Researcher: The target is a bacterial thioredoxin.

Target sequence: MHNVKNKAIILTNENFNHRVLENVLPVMVLFSASWSGSSDIMTPIIEQLALEFSSKLAFAKIDADKYGEISVKLGIDSVPTLLFFKNGRVVDRLTGVISKGKLGEKLKSLLEH

Starting minibinder: MKITKEQAIKIYEELKEKFKPEAKNVKEFLEYYAIKEKEIMIERLAENGEFYAKLYLNSFEQEIKFIKENQ

Modeller: All structures and binding outcomes here are computational predictions, and none has been measured.

Researcher: Binder Y33, on helix 2, rests against target W35. Is predicted binding tighter, looser or the same with Y33K?

Modeller: Much looser. K33 still meets W35 and hydrogen-bonds to the target's S34 backbone, but binder K54 and E63 lose contacts. In this setting, a slender lysine probably covers tryptophan less well than a ring does. The starting design remains the current lead.

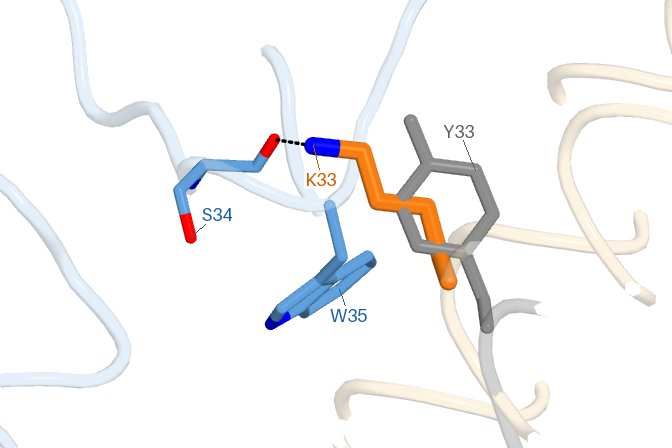
Y33K beside target S34 and W35, with the old side chain gray, the new one orange and target residues blue. In every panel, a dashed line is a polar contact in that particular model; some don't hold up in repeat predictions, and the text doesn't count them.

Researcher: Binder Y33, Y56 and F60 all touch target W35, and Y56 also hydrogen-bonds to target D65. Tell me what Y33W+Y56K+F60V does to predicted affinity.

Modeller: Lowers it sharply, with no reliable binding arrangement. Removing two rings from around W35 may be the cause, though the edits can't be separated.

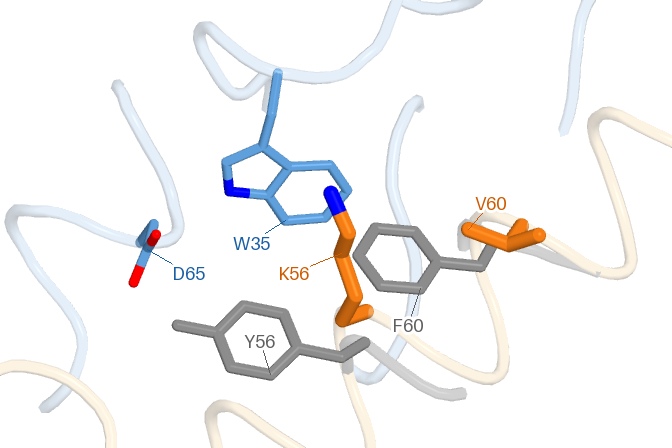
Y56K and F60V with target W35 and D65.

Researcher: On binder helix 3, L55 contacts target W35 and S78, N58 hydrogen-bonds to the target's D77 backbone, and E63 to target S38. What does L55M+N58Q+E63P do to modelled affinity?

Modeller: Lowers it greatly, and the mutant can't be placed with confidence. Proline is a suspect, since it disrupts helices and cannot make glutamate's side-chain bonds, but it isn't tested alone.

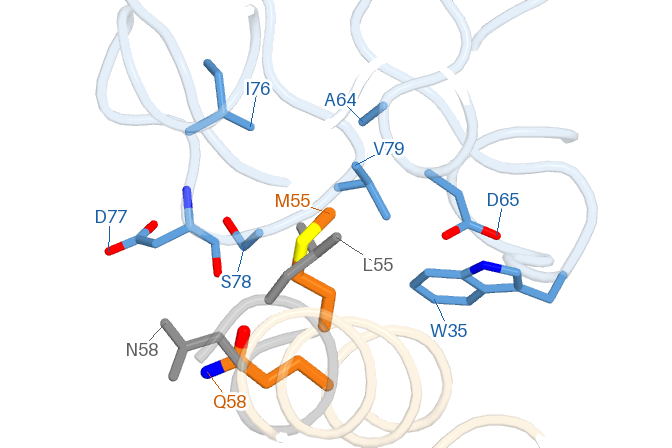
L55M and N58Q near target W35, D77 and S78.

Researcher: Binder F29 grazes target W35, R44 forms a salt bridge with target D65, and F51 lies against target S71 and V72. Rate F29I+R44E+F51L as positive, negative or null for predicted affinity.

Modeller: Strongly negative, most likely, with no dependable complex. Glutamate at 44 would face a like charge on D65, and the smaller leucine at 51 may add to the damage.

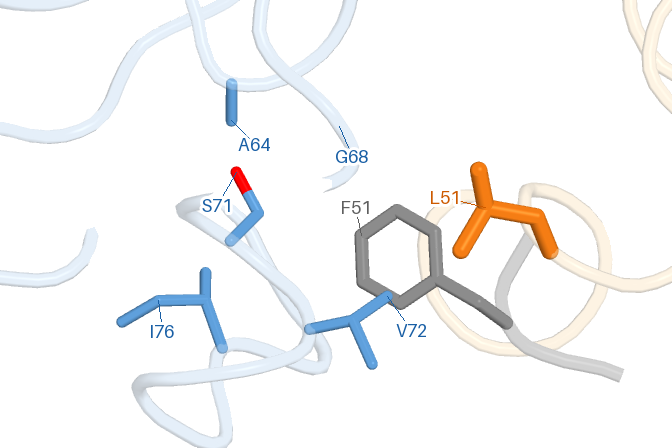
F51L with target S71 and V72.

Researcher: Binder R44 and Y52 hydrogen-bond to the target's D65 backbone, F60 touches target W35, and F66 covers target I41 and V97. What's the predicted verdict on R44W+Y52W+F60V+F66L?

Modeller: Far looser, and its placement is uncertain. Plausibly it gives up both the charge pairing at D65 and hydrophobic coverage elsewhere, but no single edit can be blamed.

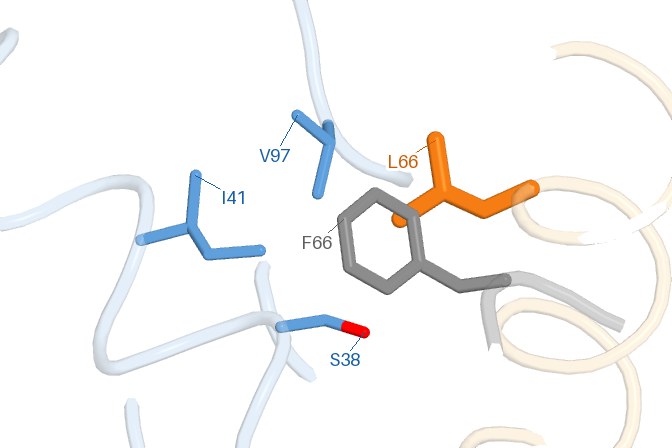
F66L with target S38, I41 and V97.

Researcher: Binder Y33 touches target W35, while E37 and E39 make no lasting target contact. Tell me what to expect for affinity from Y33K+E37F+E39D.

Modeller: The prediction raises it, and this mutant becomes the current lead. K33 lies against W35 and hydrogen-bonds to its backbone. F37 meets target S34 and W35, binder M41 also reaches W35, and D39 makes no steady contact.

Y33K alone fares badly, so its partners make the difference. The new ring at 37 probably restores aromatic cover for W35, although E39D isn't tested separately.

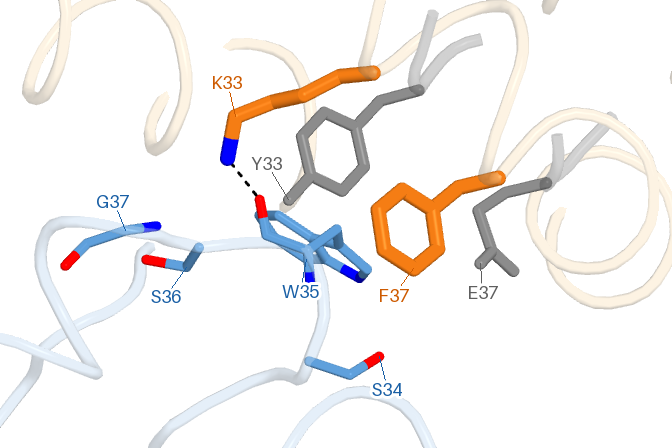
Y33K and E37F with target S34, W35, S36 and G37.

Researcher: In the current lead, F29 and L30 have no steady target contact, I40 brushes target D65, and K54 rests on target D77. What does F29Y+L30I+I40L+K54M do to computed affinity?

Modeller: Raises it, so all four edits carry forward. Y29 just reaches target G37, I30 stays out of contact, L40 skims target W35 and D65, and M54 keeps the D77 contact. Such faint changes don't clearly explain the gain.

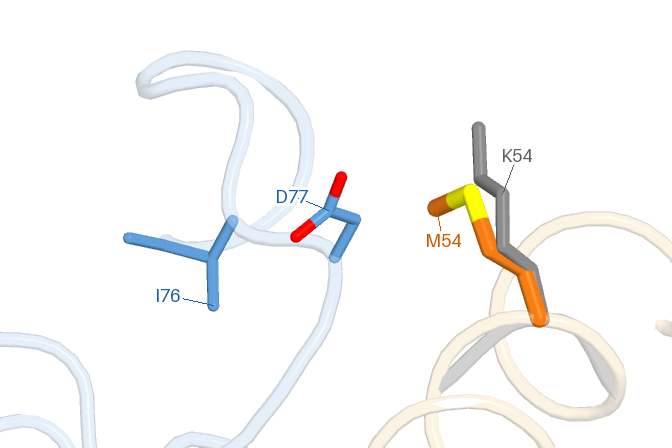
K54M beside target I76 and D77.

Researcher: Binder F66 sits against target I41 and V97. Rate F66L by itself for predicted affinity.

Modeller: Negative, most likely. L66 keeps V97 but loses I41, and binder E63 loses contacts with target S38. Phenylalanine seems to have the reach to span both hydrophobic side chains, so it stays.

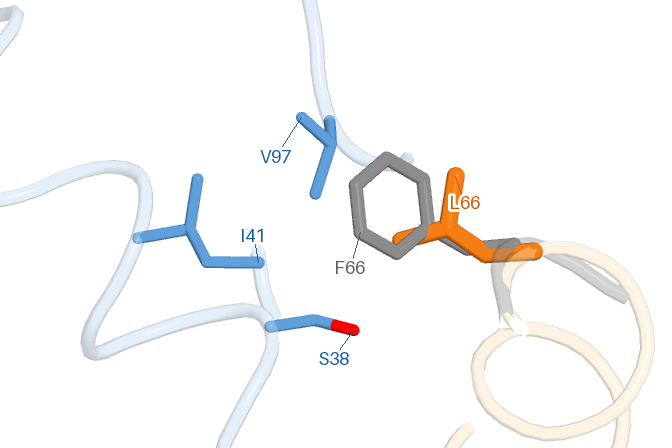
F66L near target S38, I41 and V97.

Researcher: Binder A34 has no regular target contact, M54 touches target D77, and Q62 hydrogen-bonds to target S78. Is A34F+M54K+Q62L predicted to bind more tightly, more loosely or the same?

Modeller: More tightly, making it the current lead. F34 makes no steady contact, and the restored K54 rests on D77, whose negative charge may suit it. L62 trades the hydrogen bond for light touches on target S78, V79, T95 and G96. That bond appears dispensable here, but the credit belongs to the set.

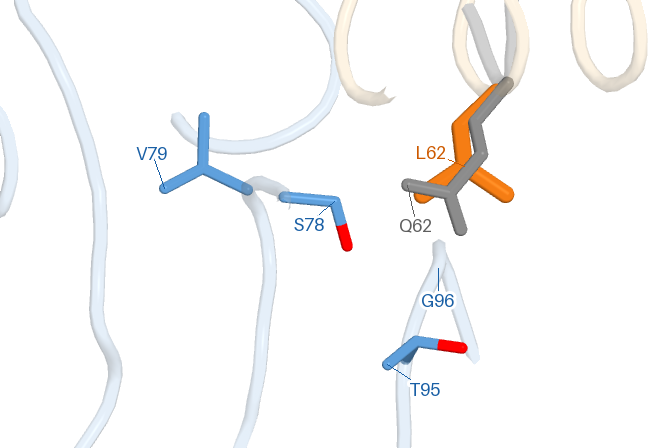
Q62L with target S78, V79, T95 and G96.

Researcher: Binder F51, on helix 3, contacts target S71 and V72. Tell me what F51I does to modelled affinity.

Modeller: Lowers it steeply, leaving no trustworthy complex. Hydrophobicity alone seems insufficient. Isoleucine is shorter and branches near the backbone, so it probably can't cover the target's helix as a flat ring does. That also fits the poor showing of the mutant containing F51L.

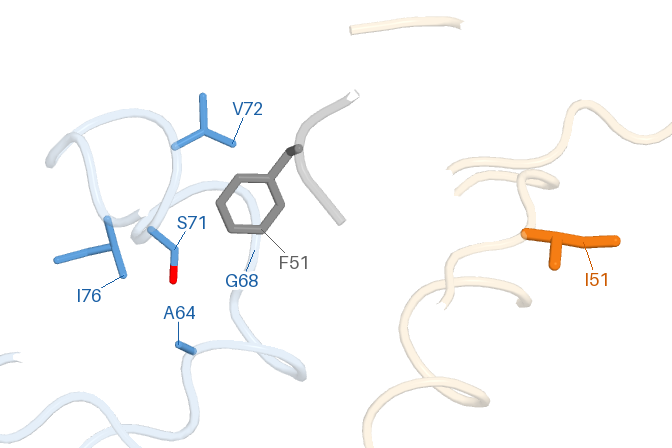
F51I laid onto the earlier design's pose, near target G68, S71 and V72.

Researcher: Binder F37, L55 and S59 all contact target W35, and S59 hydrogen-bonds to the target's V79 backbone. What does F37A+L55F+S59W do to expected affinity?

Modeller: Lowers it greatly, and no convincing arrangement emerges. Alanine removes a ring from W35, while the two bulkier residues may crowd it. Tryptophan at 59 also lacks the small hydroxyl that can reach in to V79.

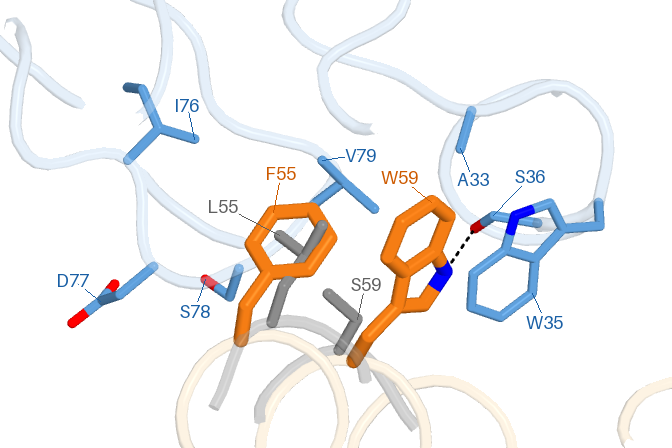
L55F and S59W with target W35, S78 and V79.

Researcher: Binder L40 skims target W35 and D65, Y52 hydrogen-bonds to the D65 backbone, and F60 touches W35. How does L40V+Y52E+F60Y rate for predicted affinity?

Modeller: Strongly negative, most likely, with the binder's position unresolved. Y52E would bring a negative charge near D65, and F60Y adds a hydroxyl to a nonpolar contact. Either could contribute.

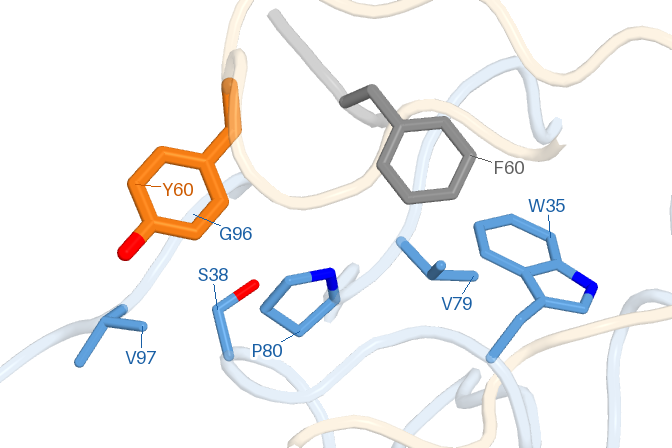
F60Y laid onto the earlier design's pose, near target W35, V79 and P80.

Researcher: Binder Y29 grazes target G37, and K33, Y52 and K54 meet target W35, D65 and D77, respectively. Give a predicted verdict on Y29Q+K33Q+Y52H+K54N.

Modeller: Much looser. Neither glutamine holds a target contact, and N54 hardly reaches D77. H52 keeps the D65 backbone bond, but binder R44 loses its own. Binder F37 loses target S34 and M41 loses W35. Helix 2 seems to lose more grip than new contacts from binder F51 and L55 can repay.

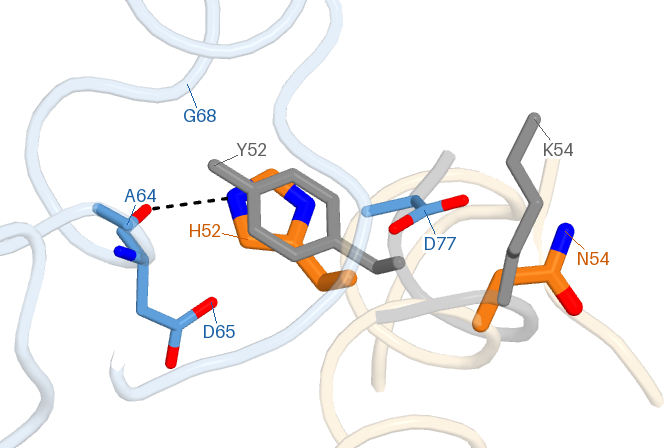
Y52H and K54N with target A64, D65, G68 and D77.

Researcher: Binder A46, on helix 2, has no steady contact with the target. Tell me what A46M does to computed affinity.

Modeller: Lowers it sharply, and the mutant has no reliable placement. Target contacts don't explain this. The larger side chain might disturb the binder's own packing.

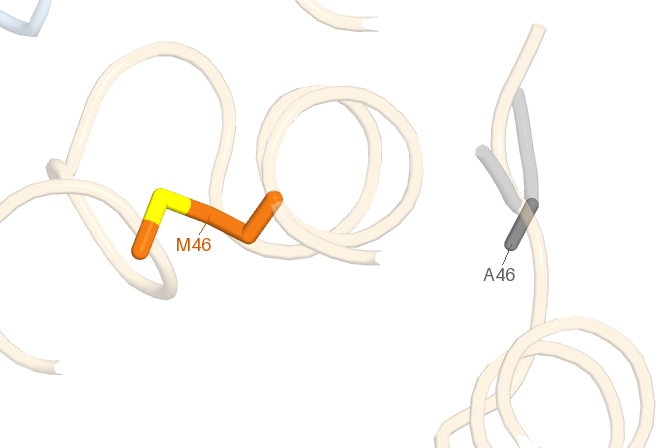
A46M laid onto the earlier design's pose, with no target residue close enough to draw.

Researcher: Binder F37 contacts target S34 and W35, and loop residue N48 brushes target V72. K54 touches target D77, and N58 hydrogen-bonds to its backbone. What does F37V+N48M+K54N+N58Y do to predicted affinity?

Modeller: Lowers it a lot. V37 keeps only W35, which binder M41 no longer touches. Y58 leans on D77 without the hydrogen bond, and N54 scarcely meets it. M48 reaches target G68, among other small gains, but thinner cover on W35 and a weaker hold on D77 probably outweigh them.

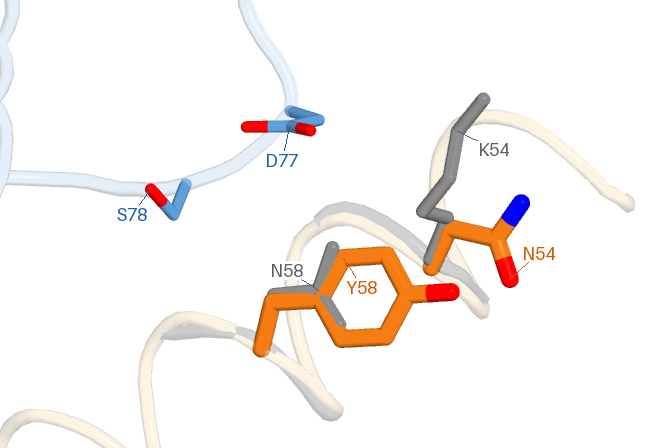
N58Y and K54N beside target D77 and S78.

Researcher: Binder E17, on helix 1, makes no lasting target contact. Rate E17K as positive, negative or null for modelled affinity.

Modeller: Positive, most likely, and it joins the current lead. K17 makes no steady contact either, so the interface offers no explanation. The charge reversal could act through long-range electrostatics or the binder's stability.

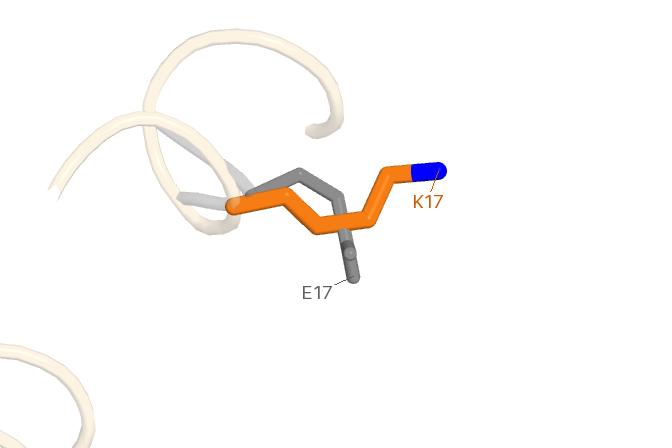
E17K, with no target residue near enough to draw.

Researcher: Binder K33 and F60 touch target W35, K54 rests on target D77, and N58 bonds to the D77 backbone. Is predicted binding tighter, looser or the same with K33A+K54Y+N58H+F60M?

Modeller: Far looser. A33 and Y54 only graze their partners, and binder E63 loses a bond to the target's G37 backbone. Yet M60 still meets W35, H58 adds a hydrogen bond to D77, and binder Y29 gains one to the W35 backbone. Extra bonds apparently don't offset the losses, which include two lysines and a ring.

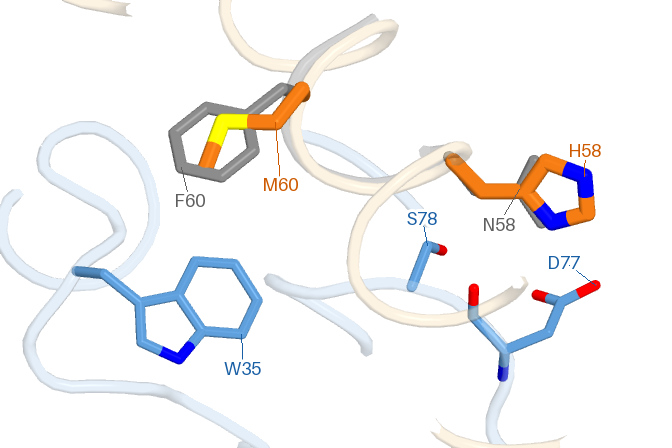
N58H and F60M with target W35, D77 and S78.

Researcher: Binder Y52 lies against target D65 and hydrogen-bonds to its backbone. Tell me what Y52M does to predicted affinity.

Modeller: Lowers it greatly. M52 still touches D65 but loses the bond, and binder R44 and Y56 each lose a hydrogen bond to D65 too. Binder M41 also leaves target W35, despite small gains elsewhere. Tyrosine probably helps organize this polar cluster, a role methionine cannot fill without a hydrogen-bond donor.

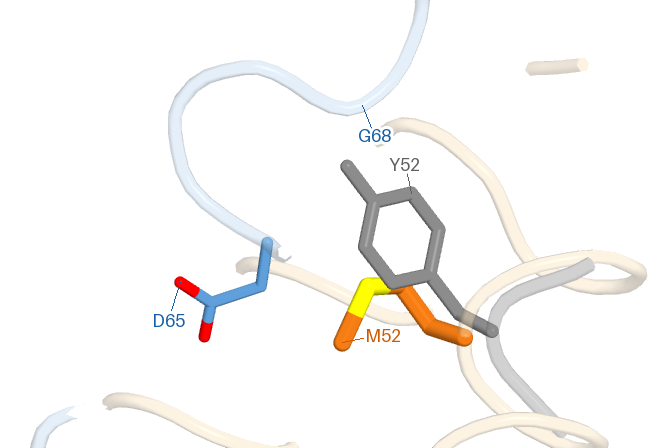
Y52M with target D65 and G68.

Researcher: Which design comes out best overall?

Modeller: The current lead, which carries E17K+F29Y+L30I+Y33K+A34F+E37F+E39D+I40L+Q62L. It has a confidently modelled interface and is predicted to bind far better than the start.

Final sequence: MKITKEQAIKIYEELKKKFKPEAKNVKEYIEYKFIKFKDLMIERLAENGEFYAKLYLNSFELEIKFIKENQ

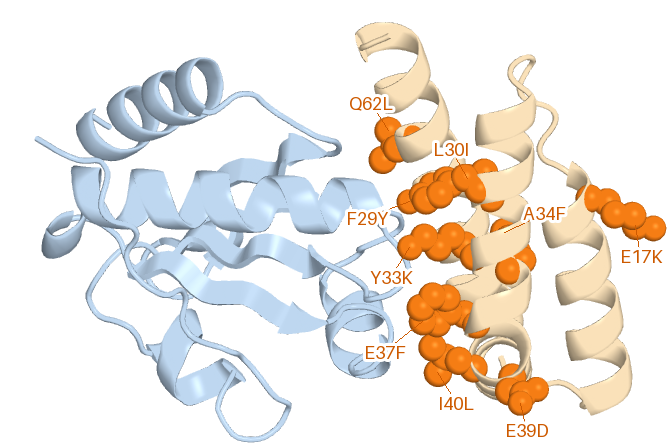
The whole final complex, with the target pale blue, the binder pale orange and side chains that differ from the start as orange spheres.

Researcher: What does this target want from a binder?

Modeller: The predictions favor surrounding target W35 with rings and nonpolar chains: binder F37, M41, L55, Y56 and F60, plus the stem of K33. Lysine at 33 is favored only in designs that also carry F37.

At target D65, they favor a positive charge at binder 44 and hydrogen-bonding tyrosines at 52 and 56. Along the target's D77 to V79 loop, the best design uses compact polar side chains, N58 and S59, to bond to the backbone, with K54 beside D77. Binder E63 holds the target's G37 and S38.

Phenylalanine is favored at binder 51, against target S71 and V72, and at 66, across target I41 and V97. Single edits argue against replacing either ring with a smaller aliphatic side chain, or putting methionine at 46 or 52. Combined edits suggest, less firmly, avoiding acids facing D65, bulk at 59, proline in helix 3 and thinner cover around W35.